Engineer: The target is hemerythrin from Burkholderiales, possibly just one domain of it, and the binder is a 69-residue minibinder.

Target sequence: MAYFEWADDMVIDGGPIDADHRLLVDLVNELHTATREGQGRAVVASILHRVITSTQDHLRNEEHLMAQMGFPDLDNHKIGHNHFMDQLWDLEKKLQAGSITVAAQLSAVLRDWLSLHIRRNDKELLRFQRRKAREQARASAGTKAPLLAPGKPSQAAAVPGAALAKPVTKV

Starting design: DDEEEDEEERRMMEEMFRNHRRFFRRMMKLFREQGEEGDEEAREEFEILKEIYELFQNMFQQFLEQMQQ

Predicted structure:
């Protein structure tokens, strides 16, 4: 039974973001196991470095996605990400220079950070997407939307095997 | 809906913060007492533990600020 278990409610995109999150869950579990089993300093330090570099890569990937989406608070997110990463790098230096034995406590903080981070990303992305959809619906309503479908041609004359007047949107 | 989800997330974050605070206070007390008894390794562990707790506090503050938008 893993220290940090992946759960279905952590799924965000079914793609690159979830892949990053799964890697981070695995790395936090590796750090926890290495510290609990008393694995040597070099092993613990190597796993910690991988946790920190993978976290930075993930946050950069998120920032890129948020920029592509036109997410309005990107600069504030970048500031928070940079501050968090600076603290992690500073802690890495102190753990490598001093006692590595308290790295177990860091794994607990990272587990809880990642849990909150994943859940916030889901909520922020969904809220942003819903807001954009409402704004586009309002713009379409202001132009007197067609009788059949607002904002999209959903005429299904080419829908194979379906006598339905309305196509189903799955996403 | 968004207000209900934010309230639930805030409660989860507050509980998580309280559990970590309780845990770290206990650990720091132990290492501080051992360091006062002459255990040099415990003094080192205390200082690093303080830094880890500061990371947690800053993490928590950042999430709270993001929720207040």
């Amino acid at each position: 039974m893993a220290y940090f278990e992946w759960a279905d409610d952590m799924v965000i995109d079914g793609g690159p973001i979830d892949a990053d999150h799964r890697l981070l869950v695995d790395l936090v579990n590796e750090l926890h196991t290495a510290t609990r089993e008393g694995q040597g300093r070099a092993v613990v330090a190597s796993i910690l470095h991988r946790v920190i570099t993978s976290t930075q890569d993930h946050l950069r990937n998120e920032e890129h996605l948020m920029a592509q989406m036109g997410f309005p608070d990107l600069d504030n997110h970048k500031i928070g990400h940079n501050h968090f990463m600076d603290q992690l790098w500073d802690l890495e230096k102190k753990l490598q220079a001093g006692s590595i034995t308290v790295a177990a406590q860091l794994s607990a903080v990272l587990r809880d950070w990642l849990s909150l981070h994943i859940r916030r990303n889901d909520k922020e992305l969904l809220r942003f997407q819903r807001r954009k959809a409402r704004e586009q619906a309002r713009a379409s309503a202001g132009t007197k939307a067609p009788l059949l479908a607002p904002g999209k041609p959903s005429q299904a004359a080419a829908v194979p095997g379906a006598a339905l007047a309305k196509p189903v949107t799955k996403v | 809906d968004d207000e209900e989800e934010d309230e639930e997330e805030r409660r989860m974050m507050e509980e998580m913060f309280r559990n970590h605070r309780r845990f770290f206070r206990r650990m720091m007390k132990l290492f501080r007492e051992q360091g006062e008894e002459g255990d040099e390794e415990a003094r080192e562990e205390f200082e690093i533990l303080k830094e880890i707790y500061e990371l947690f506090q800053n993490m928590f503050q950042q999430f709270l600020e993001q929720m207040q938008q």

How does it sit?

Analyst: Every structure and binding effect here is computed, not measured. Two binder helices lie against a mostly helical face of the target. Helix 1 runs from target Arg127 and Lys123, which it meets with acidic residues, past Leu116 and Asp112 to Gln105. Helix 2 starts by the target's Ser99 loop and covers Leu91, Phe84 and Trp113.

Engineer: The first step is Q66M. Binder Gln66, late in helix 2, rests against target Arg120 and hydrogen bonds to it. How is the bound state affected?

Analyst: It is predicted to be destabilised, so the start remains the working design. Methionine still touches Arg120, but the hydrogen bonds go, which probably contributes. Binder Asp2 also loses target Arg127.

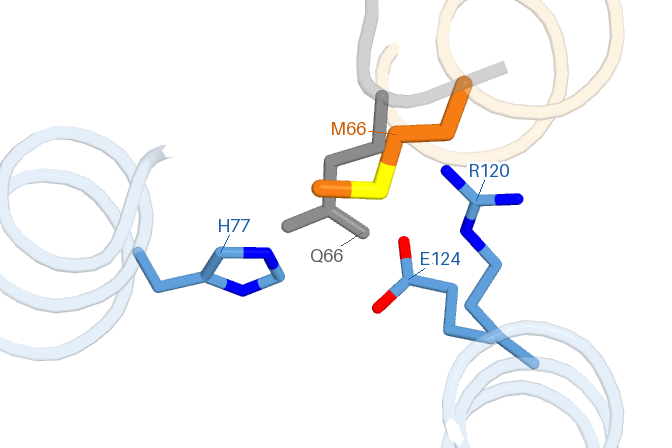
Q66M near target His77, Arg120 and Glu124, with the old side chain gray, the new one orange and target residues blue. Only one of the repeated predictions is pictured each time, with dashes for its possible hydrogen bonds; the text counts only contacts that most of the models share.

Engineer: Next is F23S/E41Q/M67L/Q68D. Binder Phe23 lies against target Gln105, Glu41 grazes target Ser99, Met67 grazes target Arg120, and Gln68 has no lasting partner. Does this bind more tightly?

Analyst: Yes, more tightly in the prediction, and it becomes the working design. Leu67 settles against Arg120, while Ser23 and Gln41 make only light contact and Asp68 stays free. Binder Glu9 gains a salt bridge to Arg120, and binder Met12 meets target Arg119. Better engagement of these arginines may help, but no single mutation can be credited.

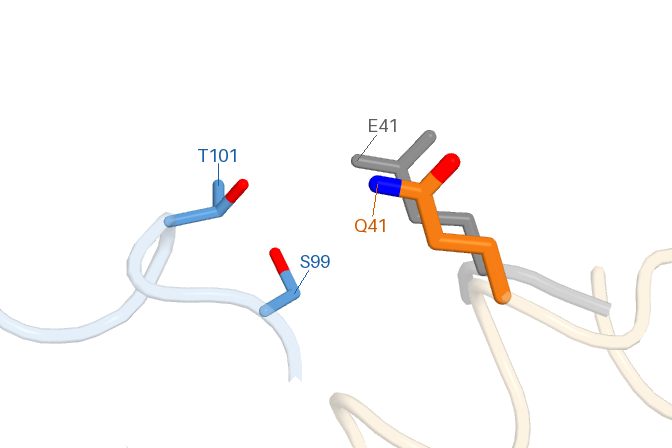
E41Q beside target Ser99 and Thr101.

Engineer: Binder Asp2, at the tip of helix 1, forms salt bridges with target Arg127 and Arg130. Would you expect D2E to loosen the hold?

Analyst: No, the predicted hold is about unchanged, and Asp2 stays. Glutamate keeps both bridges and adds a backbone hydrogen bond with Arg127. These flexible arginines apparently accommodate either length of acid.

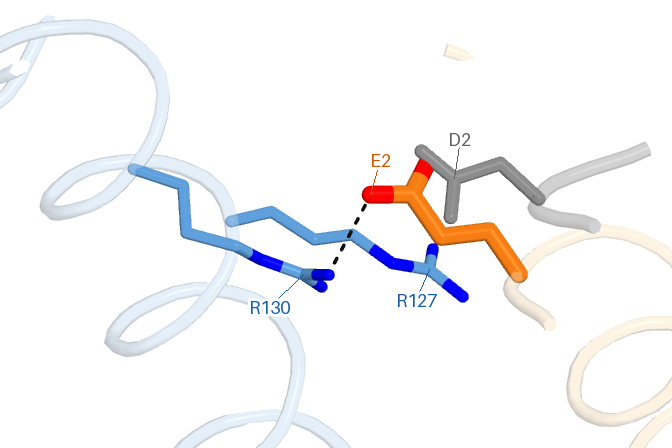
D2E with target Arg127 and Arg130.

Engineer: Consider L55A/Q66D. Binder Leu55, midway along helix 2, sits against target Phe84, Gln87 and Leu91, and Gln66 now only brushes target His77, Arg120 and Glu124. What happens to the bound state?

Analyst: The model has it destabilised, so neither is kept. The binder shifts, with Ala55 meeting target Trp113 instead. Asp66 pairs with Arg120, but binder Glu9 loses that partner. Uncovering a hydrophobic patch is a plausible cost, though the two effects can't be separated.

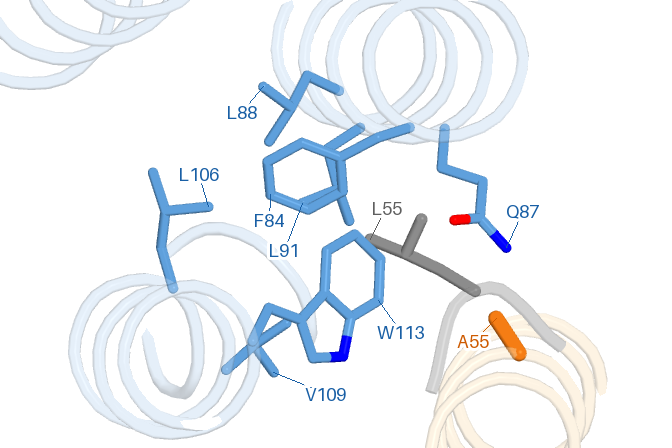
L55A among target Phe84, Gln87, Leu91 and Trp113.

Engineer: Now D2Q/E9R/I52A/L55F. Binder Asp2 and Leu55 sit as before, Glu9 pairs with target Arg120 and Lys123, and Ile52 nestles against target Leu91, Val102 and Leu106. Is binding tighter?

Analyst: No, it is predicted to be less tight, and the set is dropped. The binder moves. Gln2 has no stable contact, Arg9 faces the like charge of Lys123, and Ala52 keeps only Leu91, although Phe55 reaches target Leu88 and Leu106. Charge mismatch and thinner packing could both contribute.

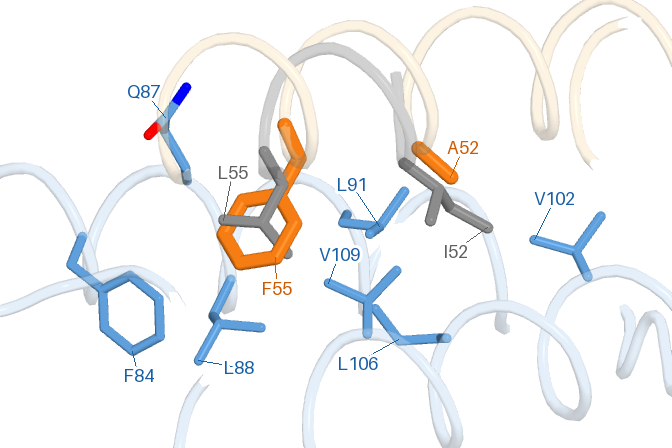
L55F and I52A near target Phe84, Leu88, Leu91, Val102 and Leu106.

Engineer: Take D2N/D6R/M16E/F24M, all in helix 1. Binder Asp2 and Asp6 both pair with target Arg127, Met16 covers target Asp112 and Leu116, and Phe24 lies on target Gln105 and Val109. Would the hold loosen?

Analyst: Yes, it loosens in the model, so the working design stands. The binder is displaced, Asn2 and Glu16 have no lasting contacts, and Met24 retains only Val109. Arg6 is probably repelled by nearby Arg127, and an acid seems ill suited to the surface by Asp112, but the blame can't be divided.

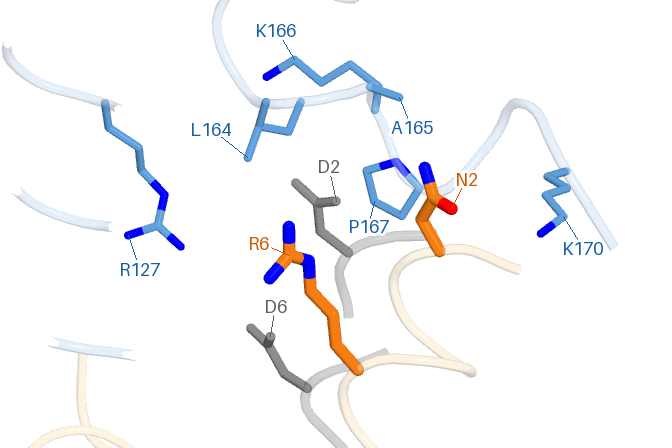
D2N and D6R, with the old binder laid onto the new pose, near target Arg127, Leu164, Lys166 and Lys170.

Engineer: What about F24D alone, replacing the binder ring that lies on target Gln105 and Val109? How does the bound state respond?

Analyst: It is predicted to be essentially unaltered, and Phe24 stays. Aspartate merely skims Gln105, so the ring's packing seems dispensable here.

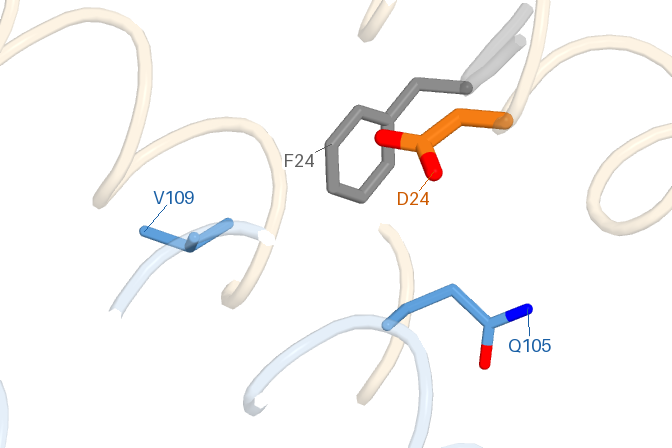
F24D beside target Gln105 and Val109.

Engineer: Binder Met28, in helix 1, has no consistent contact with the target. Does the M28F variant bind more tightly?

Analyst: Yes, the prediction is tighter binding, and M28F joins the working design. Phe28 stays off the target too, though binder Ser23 gains a hydrogen bond to target Gln105. The ring might adjust the binder's own packing, but its contacts don't explain the gain.

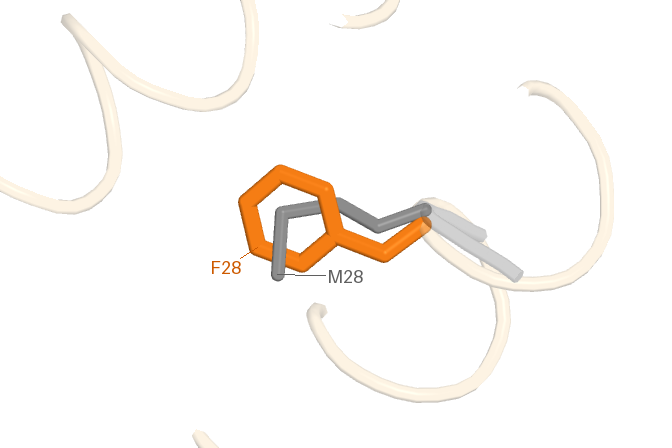
M28F, with no target residue close enough to be drawn.

Engineer: Then E7A/M27L, both in helix 1. Binder Glu7 has no regular target partner, and Met27 leans on target Gln105. Would you expect a looser hold?

Analyst: No, I expect a tighter one, and both are carried forward. Ala7 stays clear of the target and Leu27 keeps Gln105. Binder Asp6 picks up target Arg120 and binder Glu45 meets target Val102, while Asp2 loses target Arg130. Alanine favors helices and leucine is less flexible than methionine, so either might steady the binder.

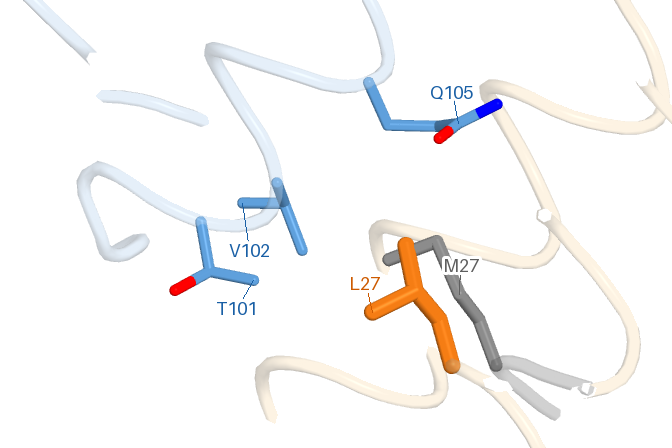
M27L near target Thr101, Val102 and Gln105.

Engineer: In D6N/L55F, binder Asp6 starts from its salt bridge with target Arg120, and Leu55 from target Phe84, Gln87 and Leu91. How would you characterise the impact on the bound state?

Analyst: It is about unaltered in the model, and neither is adopted. Asn6 only grazes the basic patch, while Phe55 extends to target Leu88, Leu106, Val109 and Leu110. A loss and a gain could be cancelling, or both could be minor.

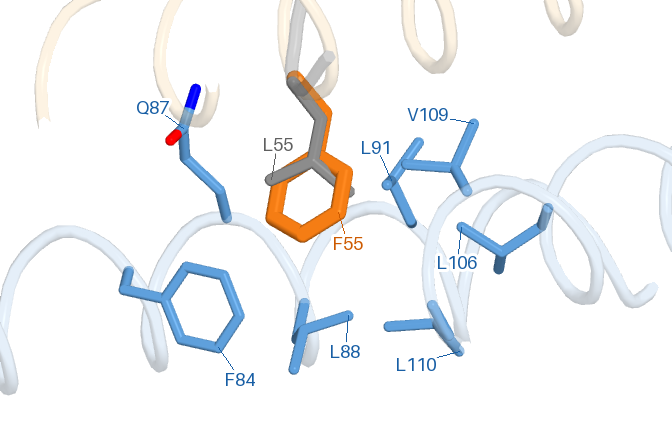
L55F, made alongside D6N, among target Phe84, Leu88, Leu91, Leu106 and Leu110.

Engineer: And L55F by itself, at that same patch around target Phe84 and Leu91? Does it bind more tightly?

Analyst: No, just about as tightly by prediction, so Leu55 stays. The ring makes the same wider contacts, but binder Ile52 again loses Leu91, so packing may simply be redistributed. This also suggests that D6N costs little.

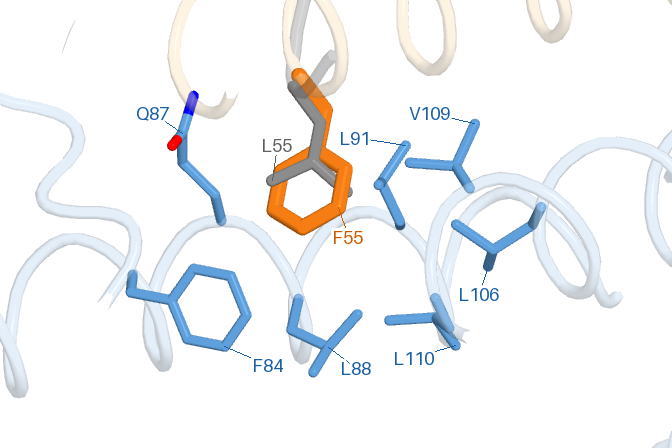
L55F alone among target Phe84, Leu88, Leu91, Leu106 and Leu110.

Engineer: Binder Glu9 currently just skims target Arg119 and Arg120. Would E9Q loosen the hold?

Analyst: No, the computed hold is about the same, and Glu9 is retained. Glutamine lightly touches target Arg119 and Lys123. With no firm salt bridge to lose in this design, the charge probably matters little.

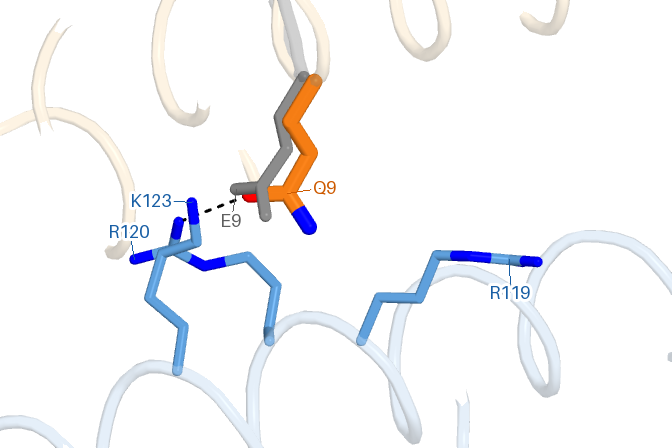
E9Q near target Arg119, Arg120 and Lys123.

Engineer: Binder His20, midway along helix 1, sits against target Ala108, Val109 and Asp112, and hydrogen bonds to that aspartate. What does H20F do to the bound state?

Analyst: It is predicted to be strongly destabilised, so His20 stays. Phenylalanine keeps only Val109, and binder Ser23 loses its bond to target Gln105. The likely reason is that the new ring cannot hydrogen bond, leaving Asp112 without this polar partner as binder Phe56 and Met59 close around it.

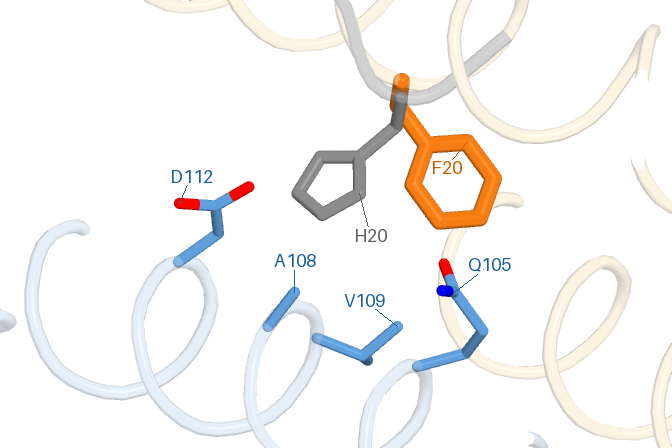
H20F with target Gln105, Ala108, Val109 and Asp112.

Engineer: Binder Glu45, early in helix 2, touches target Gly98, Ser99 and Val102, and hydrogen bonds to both the backbone and side chain of Ser99. Is E45L a tighter binder?

Analyst: No, the model makes it less tight, and it is set aside. Leucine touches Ser99 and Val102 without those hydrogen bonds, and binder Gln41 loses its bond to the backbone of target Ala97. The loop seems to need a polar partner.

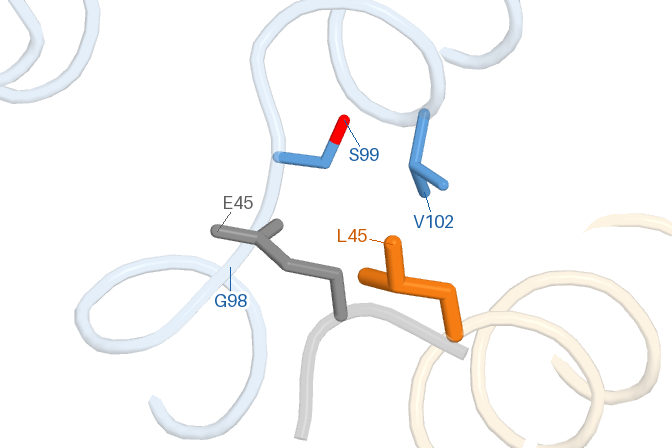
E45L beside target Gly98, Ser99 and Val102.

Engineer: Would E45M, replacing the same partner of target Ser99, loosen the hold?

Analyst: Yes, it is expected to loosen, so it isn't kept. Methionine makes the same contacts as leucine, and the same loop hydrogen bonds disappear. Since branched and flexible hydrophobes both suffer, missing polarity is a likelier cause than shape.

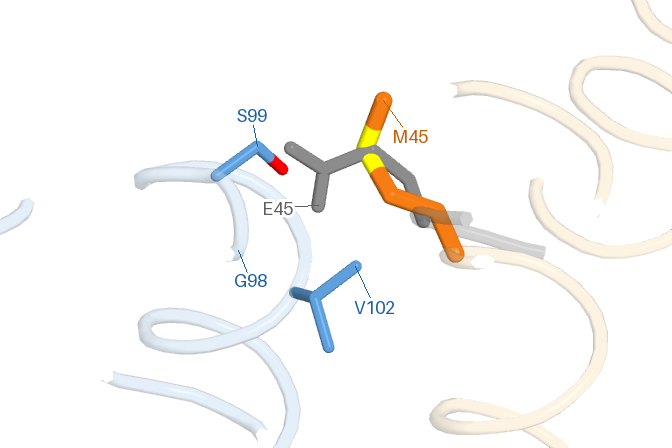
E45M beside target Gly98, Ser99 and Val102.

Engineer: How about E45D, again in place of the glutamate bonded to target Ser99? What is the effect on the bound state?

Analyst: It is stabilised in the prediction, and E45D enters the working design. Aspartate preserves the hydrogen bonds to Ser99 and the contact with target Val102. Binder Gln41 now rests on Ser99, and binder Glu44 on target Ala97. The shorter acid may let the helix sit closer to the loop.

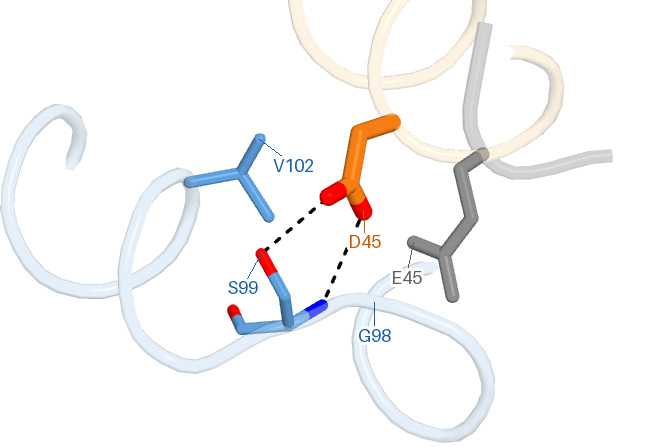
E45D beside target Gly98, Ser99 and Val102.

Engineer: Back to Q66M, with binder Gln66 now only brushing target His77, Arg120 and Glu124. Is binding tighter?

Analyst: No, it is modelled as roughly equally tight, and Gln66 remains. Methionine lies against target Arg120 and Asn121, with a backbone hydrogen bond to Arg120. Unlike in the starting design, glutamine has no firm hydrogen bonds to give up, which may explain the different result.

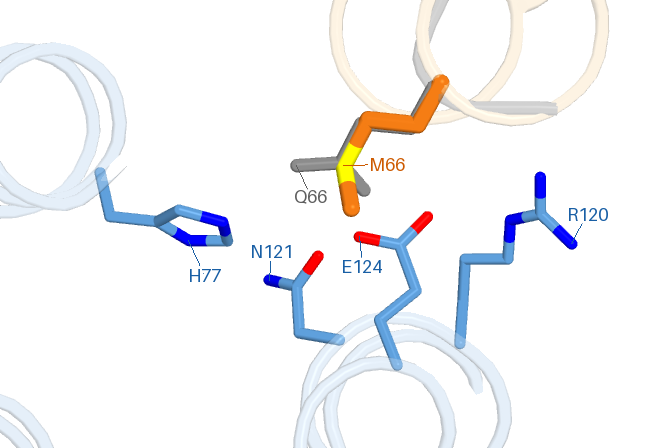
Q66M near target His77, Arg120, Asn121 and Glu124.

Engineer: Binder Glu51, in helix 2, forms a salt bridge with target Lys94 but lies near the like charge of target Asp90. Would E51K loosen the hold?

Analyst: No, the predicted hold is about unchanged, and Glu51 stays. Lysine lies against target Leu91 and Lys94. Losing an attraction and a repulsion together may roughly balance out.

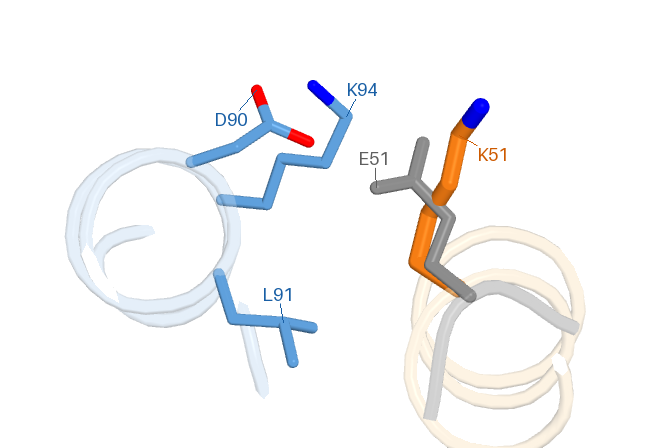
E51K with target Asp90, Leu91 and Lys94.

Engineer: Which design comes out best overall?

Analyst: The one carrying E7A/F23S/M27L/M28F/E41Q/E45D/M67L/Q68D. It is predicted to bind far better than the start, with a confidently modelled interface.

Final design: DDEEEDAEERRMMEEMFRNHRRSFRRLFKLFREQGEEGDEQAREDFEILKEIYELFQNMFQQFLEQLDQ

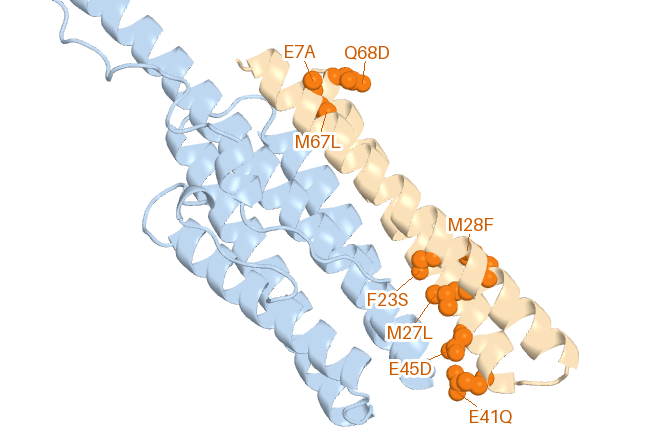
The final complex, with the target pale blue, the binder pale orange and side chains that differ from the start as orange spheres.

Engineer: So what does this target want from a binder?

Analyst: Most clearly, the predictions favor two polar anchors: histidine at binder position 20, bonded to target Asp112, and an acid at 45, preferably aspartate, bonded to target Ser99. They disfavor phenylalanine at the first and leucine or methionine at the second.

The modelled hydrophobic interface has binder Ile52 and Leu55 over target Leu91 and its neighbours, and binder Met16, Met59 and Phe63 around target Trp113 and Leu116. Extra bulk at 55 brings no predicted gain, and alanine at 52 or 55 appears only in combinations that fare worse.

The predictions also favor an acidic start to helix 1, facing target Arg120, Lys123 and Arg127. Neutralising binder position 6 or 9 seems tolerated, but arginine there is best avoided, though that evidence comes from combined mutations. Binder positions 24 and 51 look permissive, and phenylalanine at 28 is favored even without touching the target.